# Substitutions in a nanobody directed at a DUF3303 protein

A tryptophan lying beside a β-strand, with a tyrosine and histidines nearby, was the most distinctive residue of the site examined on the target, a DUF3303 domain-containing protein from Chloroflexota.

Target sequence: MERYLIESPHTTEDCDRAVKEIHAAGYLHWFEWGCEDGNHSAWAIVEAESLEHAKQIVPWMFRGKARFIKLTKYEIADKLHHEKDG

Starting nanobody (VHH) sequence: EVQLLESGGGEVQPGGSLRLSCAASGFTVSRSIMSWYRQAPGKQREWVSVINPLGDTSYAESVKGRFTISRDNAKNTLYLQMSSLRAEDTAVYYCAKLKLTPRPSLAPDNYYWGQGTLVTVKP

Predicted complex (target, then binder):
């Protein structure tokens, strides 16, 4: 399983519609919204097997505009391994 | 209790058509995110199609234009109309209901699954 950040941009005029549509689809609580801060996008982090699979959650009105970013979780020990002074 | 029962599988010639059904109980299909998956022998289960409560649909690239997902709300039943069938479509087909848990996941354990129905497209 991979973790995907789903970024679904929308205009101010689309914010209310997007919220209502995701609510009607039953998974409003999967998304976080930037509209109150003036960033008209919604985000979710979803475990999925593939990019195609992750696209199932995006409402149809935003599917062509959404970005899907595969996330990597780093452990700090892995990053510090190569910083050894010698 | 959520139950899903697939039917309609069988043998078909290349280029043929089949309609799969998934009879559901314990929940309302029209209020659910419903999917079809398939698993060919020796391969991983793969997503085929989804329909959401709004009636939006999406398809895997490999089946676009050939398969149509639909539902009959009065019968609480999900369908997959398959046409222009090919040998690579041979698989066990599963009906699946997404669990809307607080942790967003499309992992297999976040679905309820049916037992599957076998579709064989003759070489």

Residues were numbered sequentially along each chain, without an antibody scheme. All structures and binding outcomes were predictions, unsupported by any affinity measurement.

In the starting model, the binder's CDR3 placed Pro104 against that tryptophan, target Trp30, and paired its backbone with target Glu47. CDR2 reached the helix bearing target Ala24 and Ala25, while framework residues Tyr37 and Trp47 met target His53. Each mutant was built from and compared with the template, meaning the best design up to that point.

## L54F and L106G

With L54F in CDR2 and L106G in CDR3, the mutant ranked far worse. Binder Leu54 had rested on target Glu21 and Ala24, and binder Leu106 on target Ala48, His53 and Ile57. No reliable pose was obtained, and the added aromatic bulk could not be separated from the loss of a hydrophobic side chain.

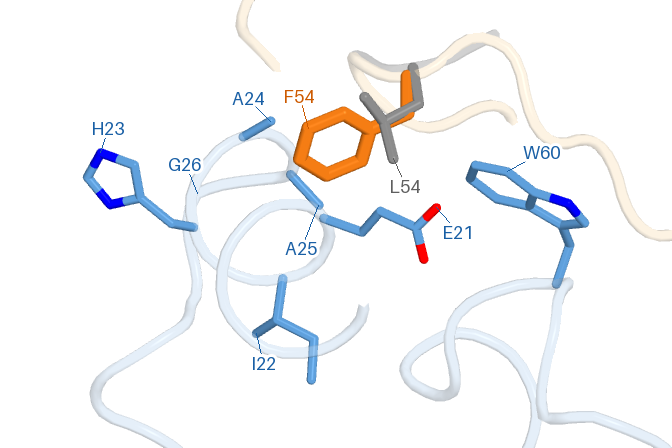
L54F laid onto the template's pose near target Glu21, Ala24 and Ala25, with the old side chain gray, the new one orange and target residues blue. These views use one predicted model apiece and draw its polar contacts as dashes; the text follows the consensus of the predictions, so the two can differ.

## S105K and L106Y

Combining S105K and L106Y greatly reduced predicted binding. Binder Ser105 and the backbone of Leu106 had hydrogen-bonded to target Glu47. Lysine could in principle pair with that glutamate, but the mutant could not be placed with confidence, and neither substitution could be blamed individually.

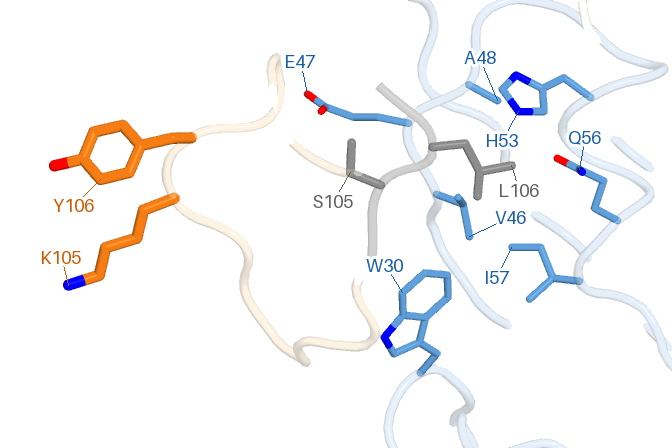
S105K and L106Y laid onto the template's pose beside target Trp30, Glu47 and His53.

## I33K and S35N

The CDR1 substitutions I33K and S35N left predicted binding essentially unchanged and were not retained. Like isoleucine, binder Lys33 lay against target Tyr27, presumably through its aliphatic stem, and it added a hydrogen bond to the backbone of target Gly26. Binder position 35 remained peripheral. Elsewhere, binder Glu61 approached the like-charged target Glu52, which may have offset any gain.

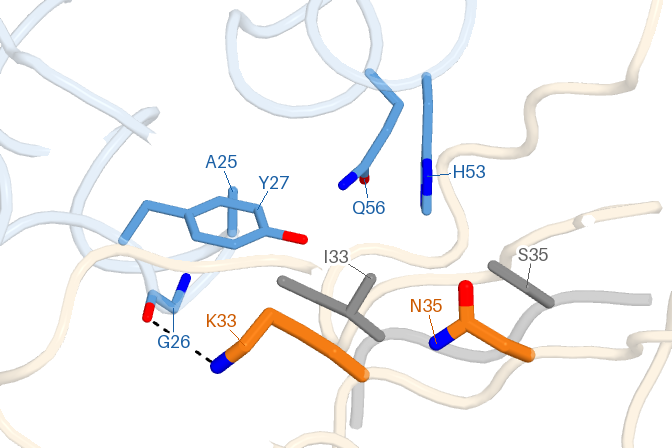
I33K and S35N with target Gly26, Tyr27, His53 and Gln56.

## P53M

P53M in CDR2 strengthened the modelled interaction, and this mutant became the template. Proline had simply leaned on target Ala25. Methionine contacted both Ala25 and Gly26 of the target and formed a backbone-to-backbone hydrogen bond with Ala25. Because proline lacks an amide hydrogen, the benefit plausibly came from supplying a backbone donor as well as a longer nonpolar side chain.

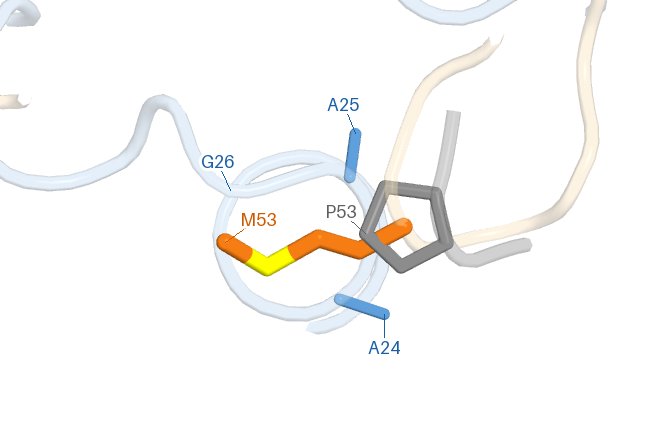
P53M beside target Ala24, Ala25 and Gly26.

## S105Q and L106N

The predicted effect of S105Q with L106N was strongly negative. In the template, binder Ser105 bonded to target Glu47, while Leu106 sat among target Trp30, Ala48, His53 and Gln56. A polar asparagine probably suited that leucine site poorly, although the mutant gave no dependable pose and the glutamine may have contributed.

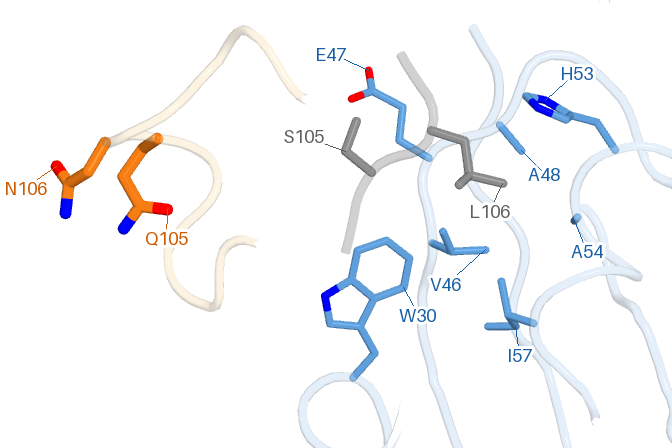
S105Q and L106N laid onto the template's pose near target Trp30, Glu47 and His53.

## P102D

P102D in CDR3 was computed to be favorable and joined Met53 in the template. Proline had only grazed target Trp30, whereas aspartate lay against target His29 and hydrogen-bonded to it. A carboxylate readily accepts a hydrogen bond from histidine, which offered a likely explanation.

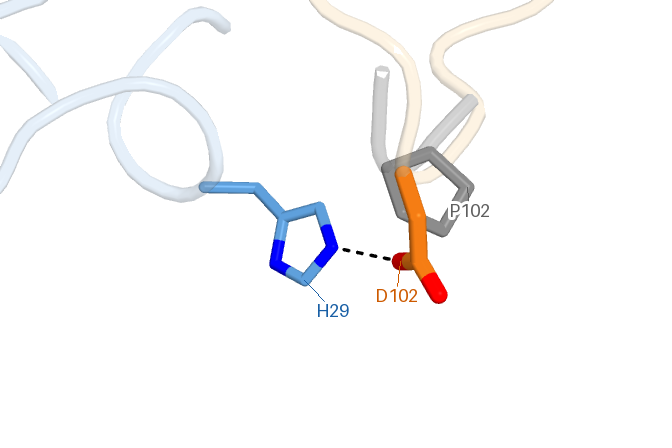
P102D beside target His29.

## L106H

On its own, L106H made the modelled interaction much weaker. Histidine kept the backbone bond to target Glu47 and gained a hydrogen bond to target Gln56, but lost leucine's contact with target Val46. Binder Tyr37 also lost its bond to target His53. The result suggested that a flat, polar ring could not replace a branched aliphatic group here, even with backbone pairing intact.

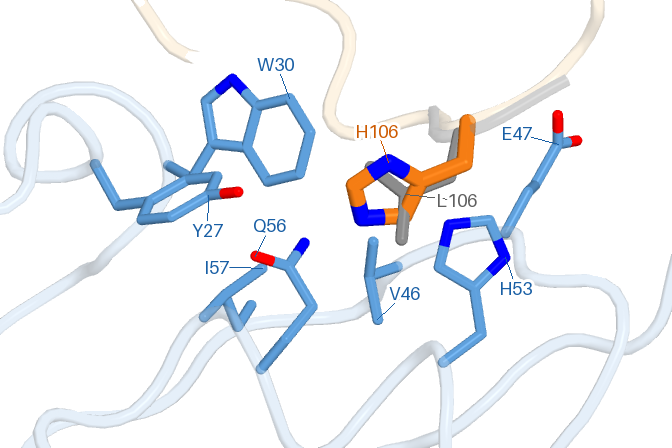
L106H among target Trp30, Val46, His53 and Gln56.

## A107V

The CDR3 mutant A107V ranked worse. Valine preserved alanine's contact with target Met1 and also reached target Glu47. However, a salt bridge from binder Lys64 to target Glu52 disappeared, as did a backbone hydrogen bond between binder Trp47 and target Glu49. The branched side chain may have shifted how the framework was seated.

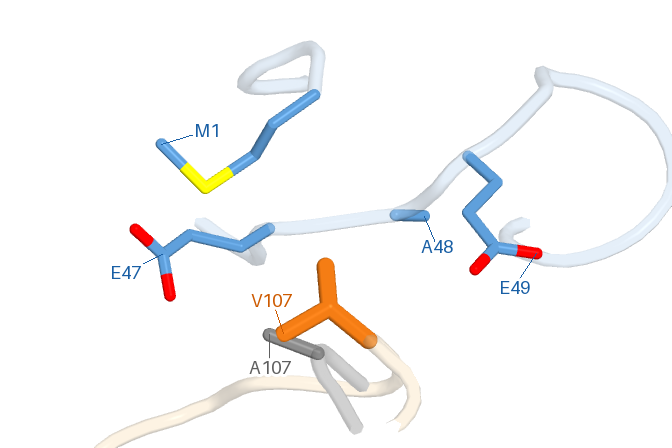
A107V with target Met1, Glu47 and Glu49.

## I33Y

Predicted binding was sharply reduced by I33Y. Isoleucine had covered target Gly26 and Tyr27, but tyrosine lay against target Gln56 instead, and binder Met53 lost its backbone bond to target Ala25. Since flexible lysine had been tolerated on the starting template, the rigid, bulky ring was the likelier difficulty.

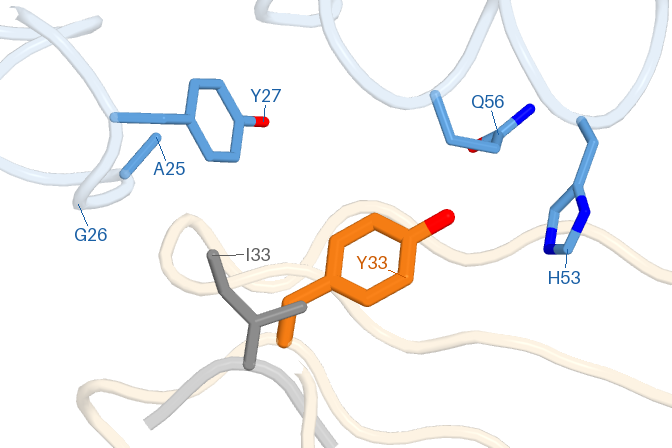
I33Y with target Gly26, Tyr27 and Gln56.

## L54Y

L54Y was computed to be highly unfavorable. Leucine had contacted target Ala24, Ala25 and Pro59. Tyrosine kept only Pro59 of these and hydrogen-bonded to the backbone of target Glu21, while binder Ile33 left target Gly26. Even a new salt bridge from binder Asp56 to target Arg63 apparently failed to compensate for the lost fit against the alanines.

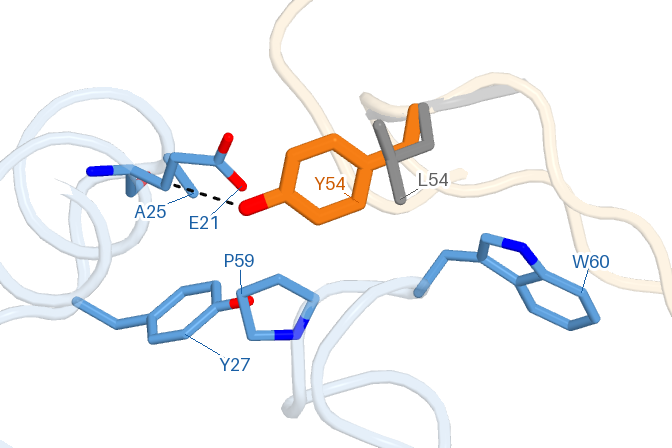
L54Y near target Glu21, Ala25 and Pro59, with the template laid onto the mutant's pose.

## P104L

P104L had a roughly neutral predicted effect, so the template kept proline. Both residues rested on target Trp30 and Val46 and paired with the backbone of target Glu47. Either nonpolar side chain therefore seemed adequate at this CDR3 position.

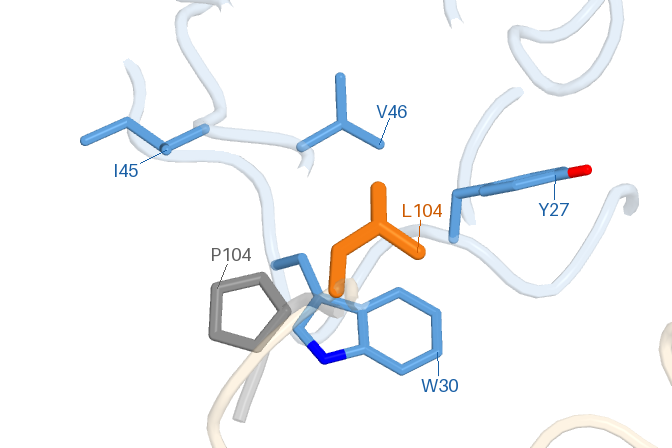
P104L beside target Trp30, Ile45 and Val46.

## S105L and L106T

The mutant carrying S105L and L106T ranked far below the template. Leucine lacked the hydroxyl that serine could offer target Glu47, and threonine offered less nonpolar surface to target Trp30 and Val46. Either might have mattered, but no trustworthy pose was available to inspect.

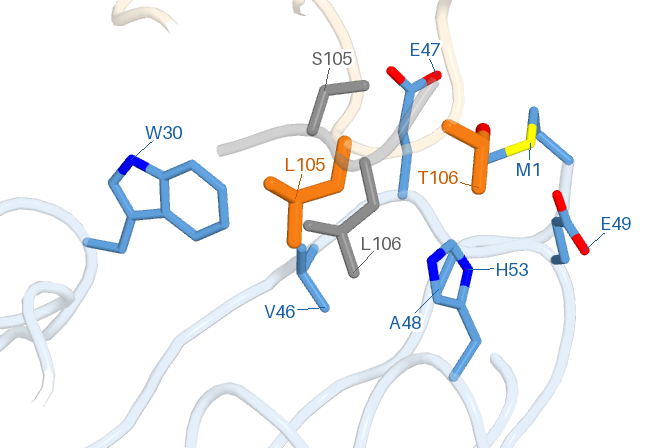
S105L and L106T laid onto the template's pose near target Trp30, Val46 and Glu47.

## V50Y

With V50Y in CDR2, the modelled interaction became weaker. Tyrosine maintained valine's contact with target Gln56 and added a hydrogen bond to target Arg63. Meanwhile, binder Met53 lost its backbone bond to target Ala25, and binder Trp47 left target Glu52. Accommodating the ring seemed to cost more than its new bond returned.

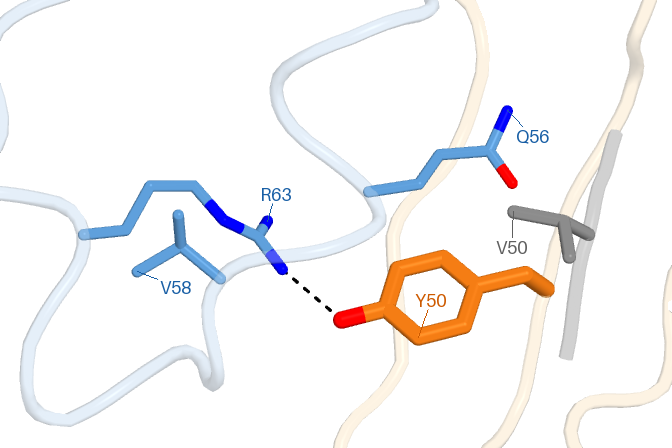
V50Y with target Gln56, Val58 and Arg63.

## Y59N

Y59N in CDR2 ranked about level with the template and was not carried forward. Tyrosine and asparagine each only brushed target Glu52, as expected of a peripheral position. Binder Asp102 lost its close packing with target His29 at no evident cost.

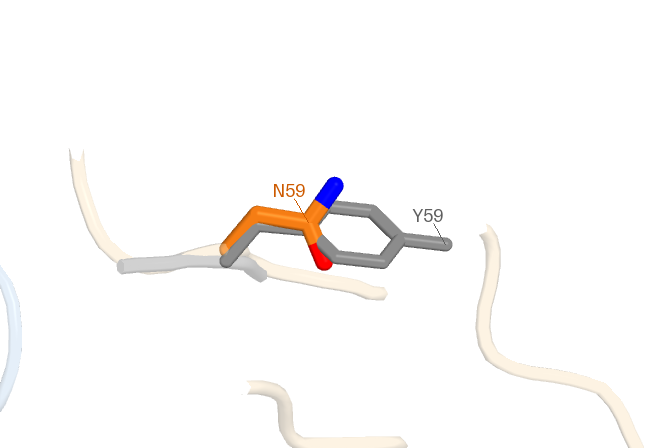
Y59N, with no target residue near enough to be drawn.

## L106P

L106P had a large negative predicted effect. The mutant yielded no credible pose, so any explanation rested on chemistry. Proline removed both the amide hydrogen available for pairing with target Glu47 and the side chain that had reached target Trp30, Val46 and His53.

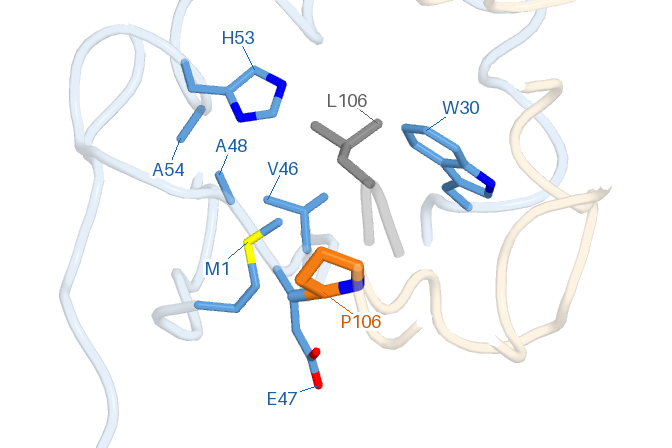
L106P laid onto the template's pose among target Trp30, Glu47 and His53.

## S58G and L100Q

Together, S58G in CDR2 and L100Q in CDR3 improved predicted binding, and both were retained. Gly58 gave up serine's hydrogen bond to target Arg63 and scarcely reached target Gln56. Binder Leu100 had only skimmed target Gly26, and glutamine made no persistent contact. Elsewhere, binder Trp47 replaced Tyr37 in bonding to target His53 and settled against target Gln56, while binder Thr101 gained a backbone hydrogen bond to target His29. Contacts at the substituted positions did not explain the gain, and neither substitution could be credited alone.

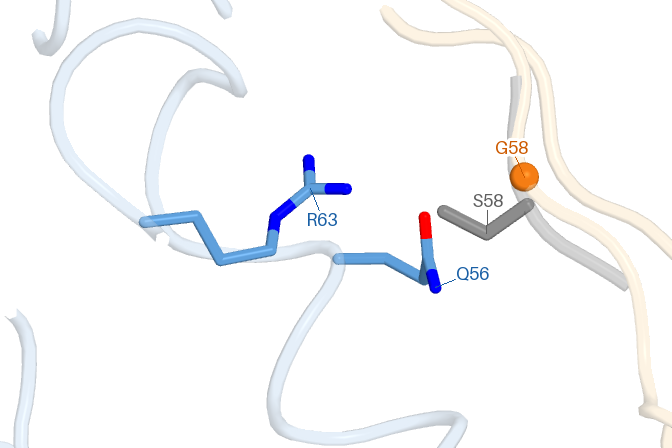
S58G with target Gln56 and Arg63.

## P53M, S58G, L100Q and P102D combined

The best design overall carried these four substitutions and ranked far better than the start, with a confidently predicted interface.

Final sequence: EVQLLESGGGEVQPGGSLRLSCAASGFTVSRSIMSWYRQAPGKQREWVSVINMLGDTGYAESVKGRFTISRDNAKNTLYLQMSSLRAEDTAVYYCAKLKQTDRPSLAPDNYYWGQGTLVTVKP

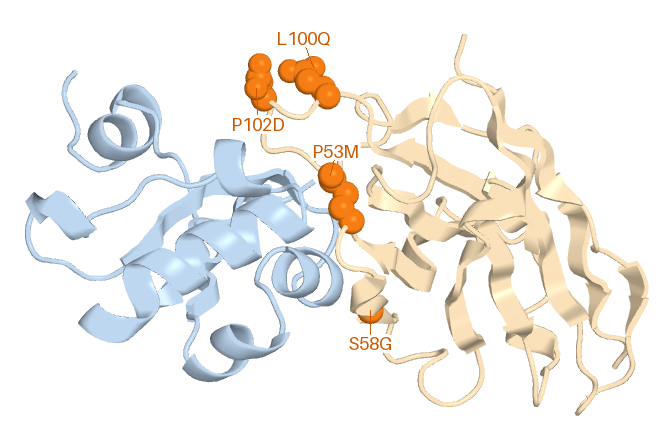
The whole final complex, with the target pale blue, the binder pale orange and the side chains that differ from the start as orange spheres.

## What the predictions favored

The predictions favored a CDR3 whose backbone paired with target Glu47 through binder positions 104 and 106, with nonpolar side chains against target Trp30. Position 104 accepted proline or leucine, whereas every mutant that replaced Leu106 ranked far worse, including those with histidine or proline alone. Binder Ser105 supplied a hydrogen bond but was never varied separately, and alanine was preferred to valine at 107. Aspartate was favored over proline at 102, although its contact with target His29 was not among those of the final interface.

Around target Ala24 to Tyr27, the models preferred binder Met53, with its free backbone amide, and the aliphatic Ile33 and Leu54. Binder Trp47 and the compact Val50 covered the helix bearing target His53 and Gln56. Glycine at binder position 58 and glutamine at 100 were supported only as a pair. The changes to avoid were replacing Leu106, enlarging Ala107 to valine and placing tyrosine at binder positions 33, 50 or 54, where new contacts came at the expense of existing ones.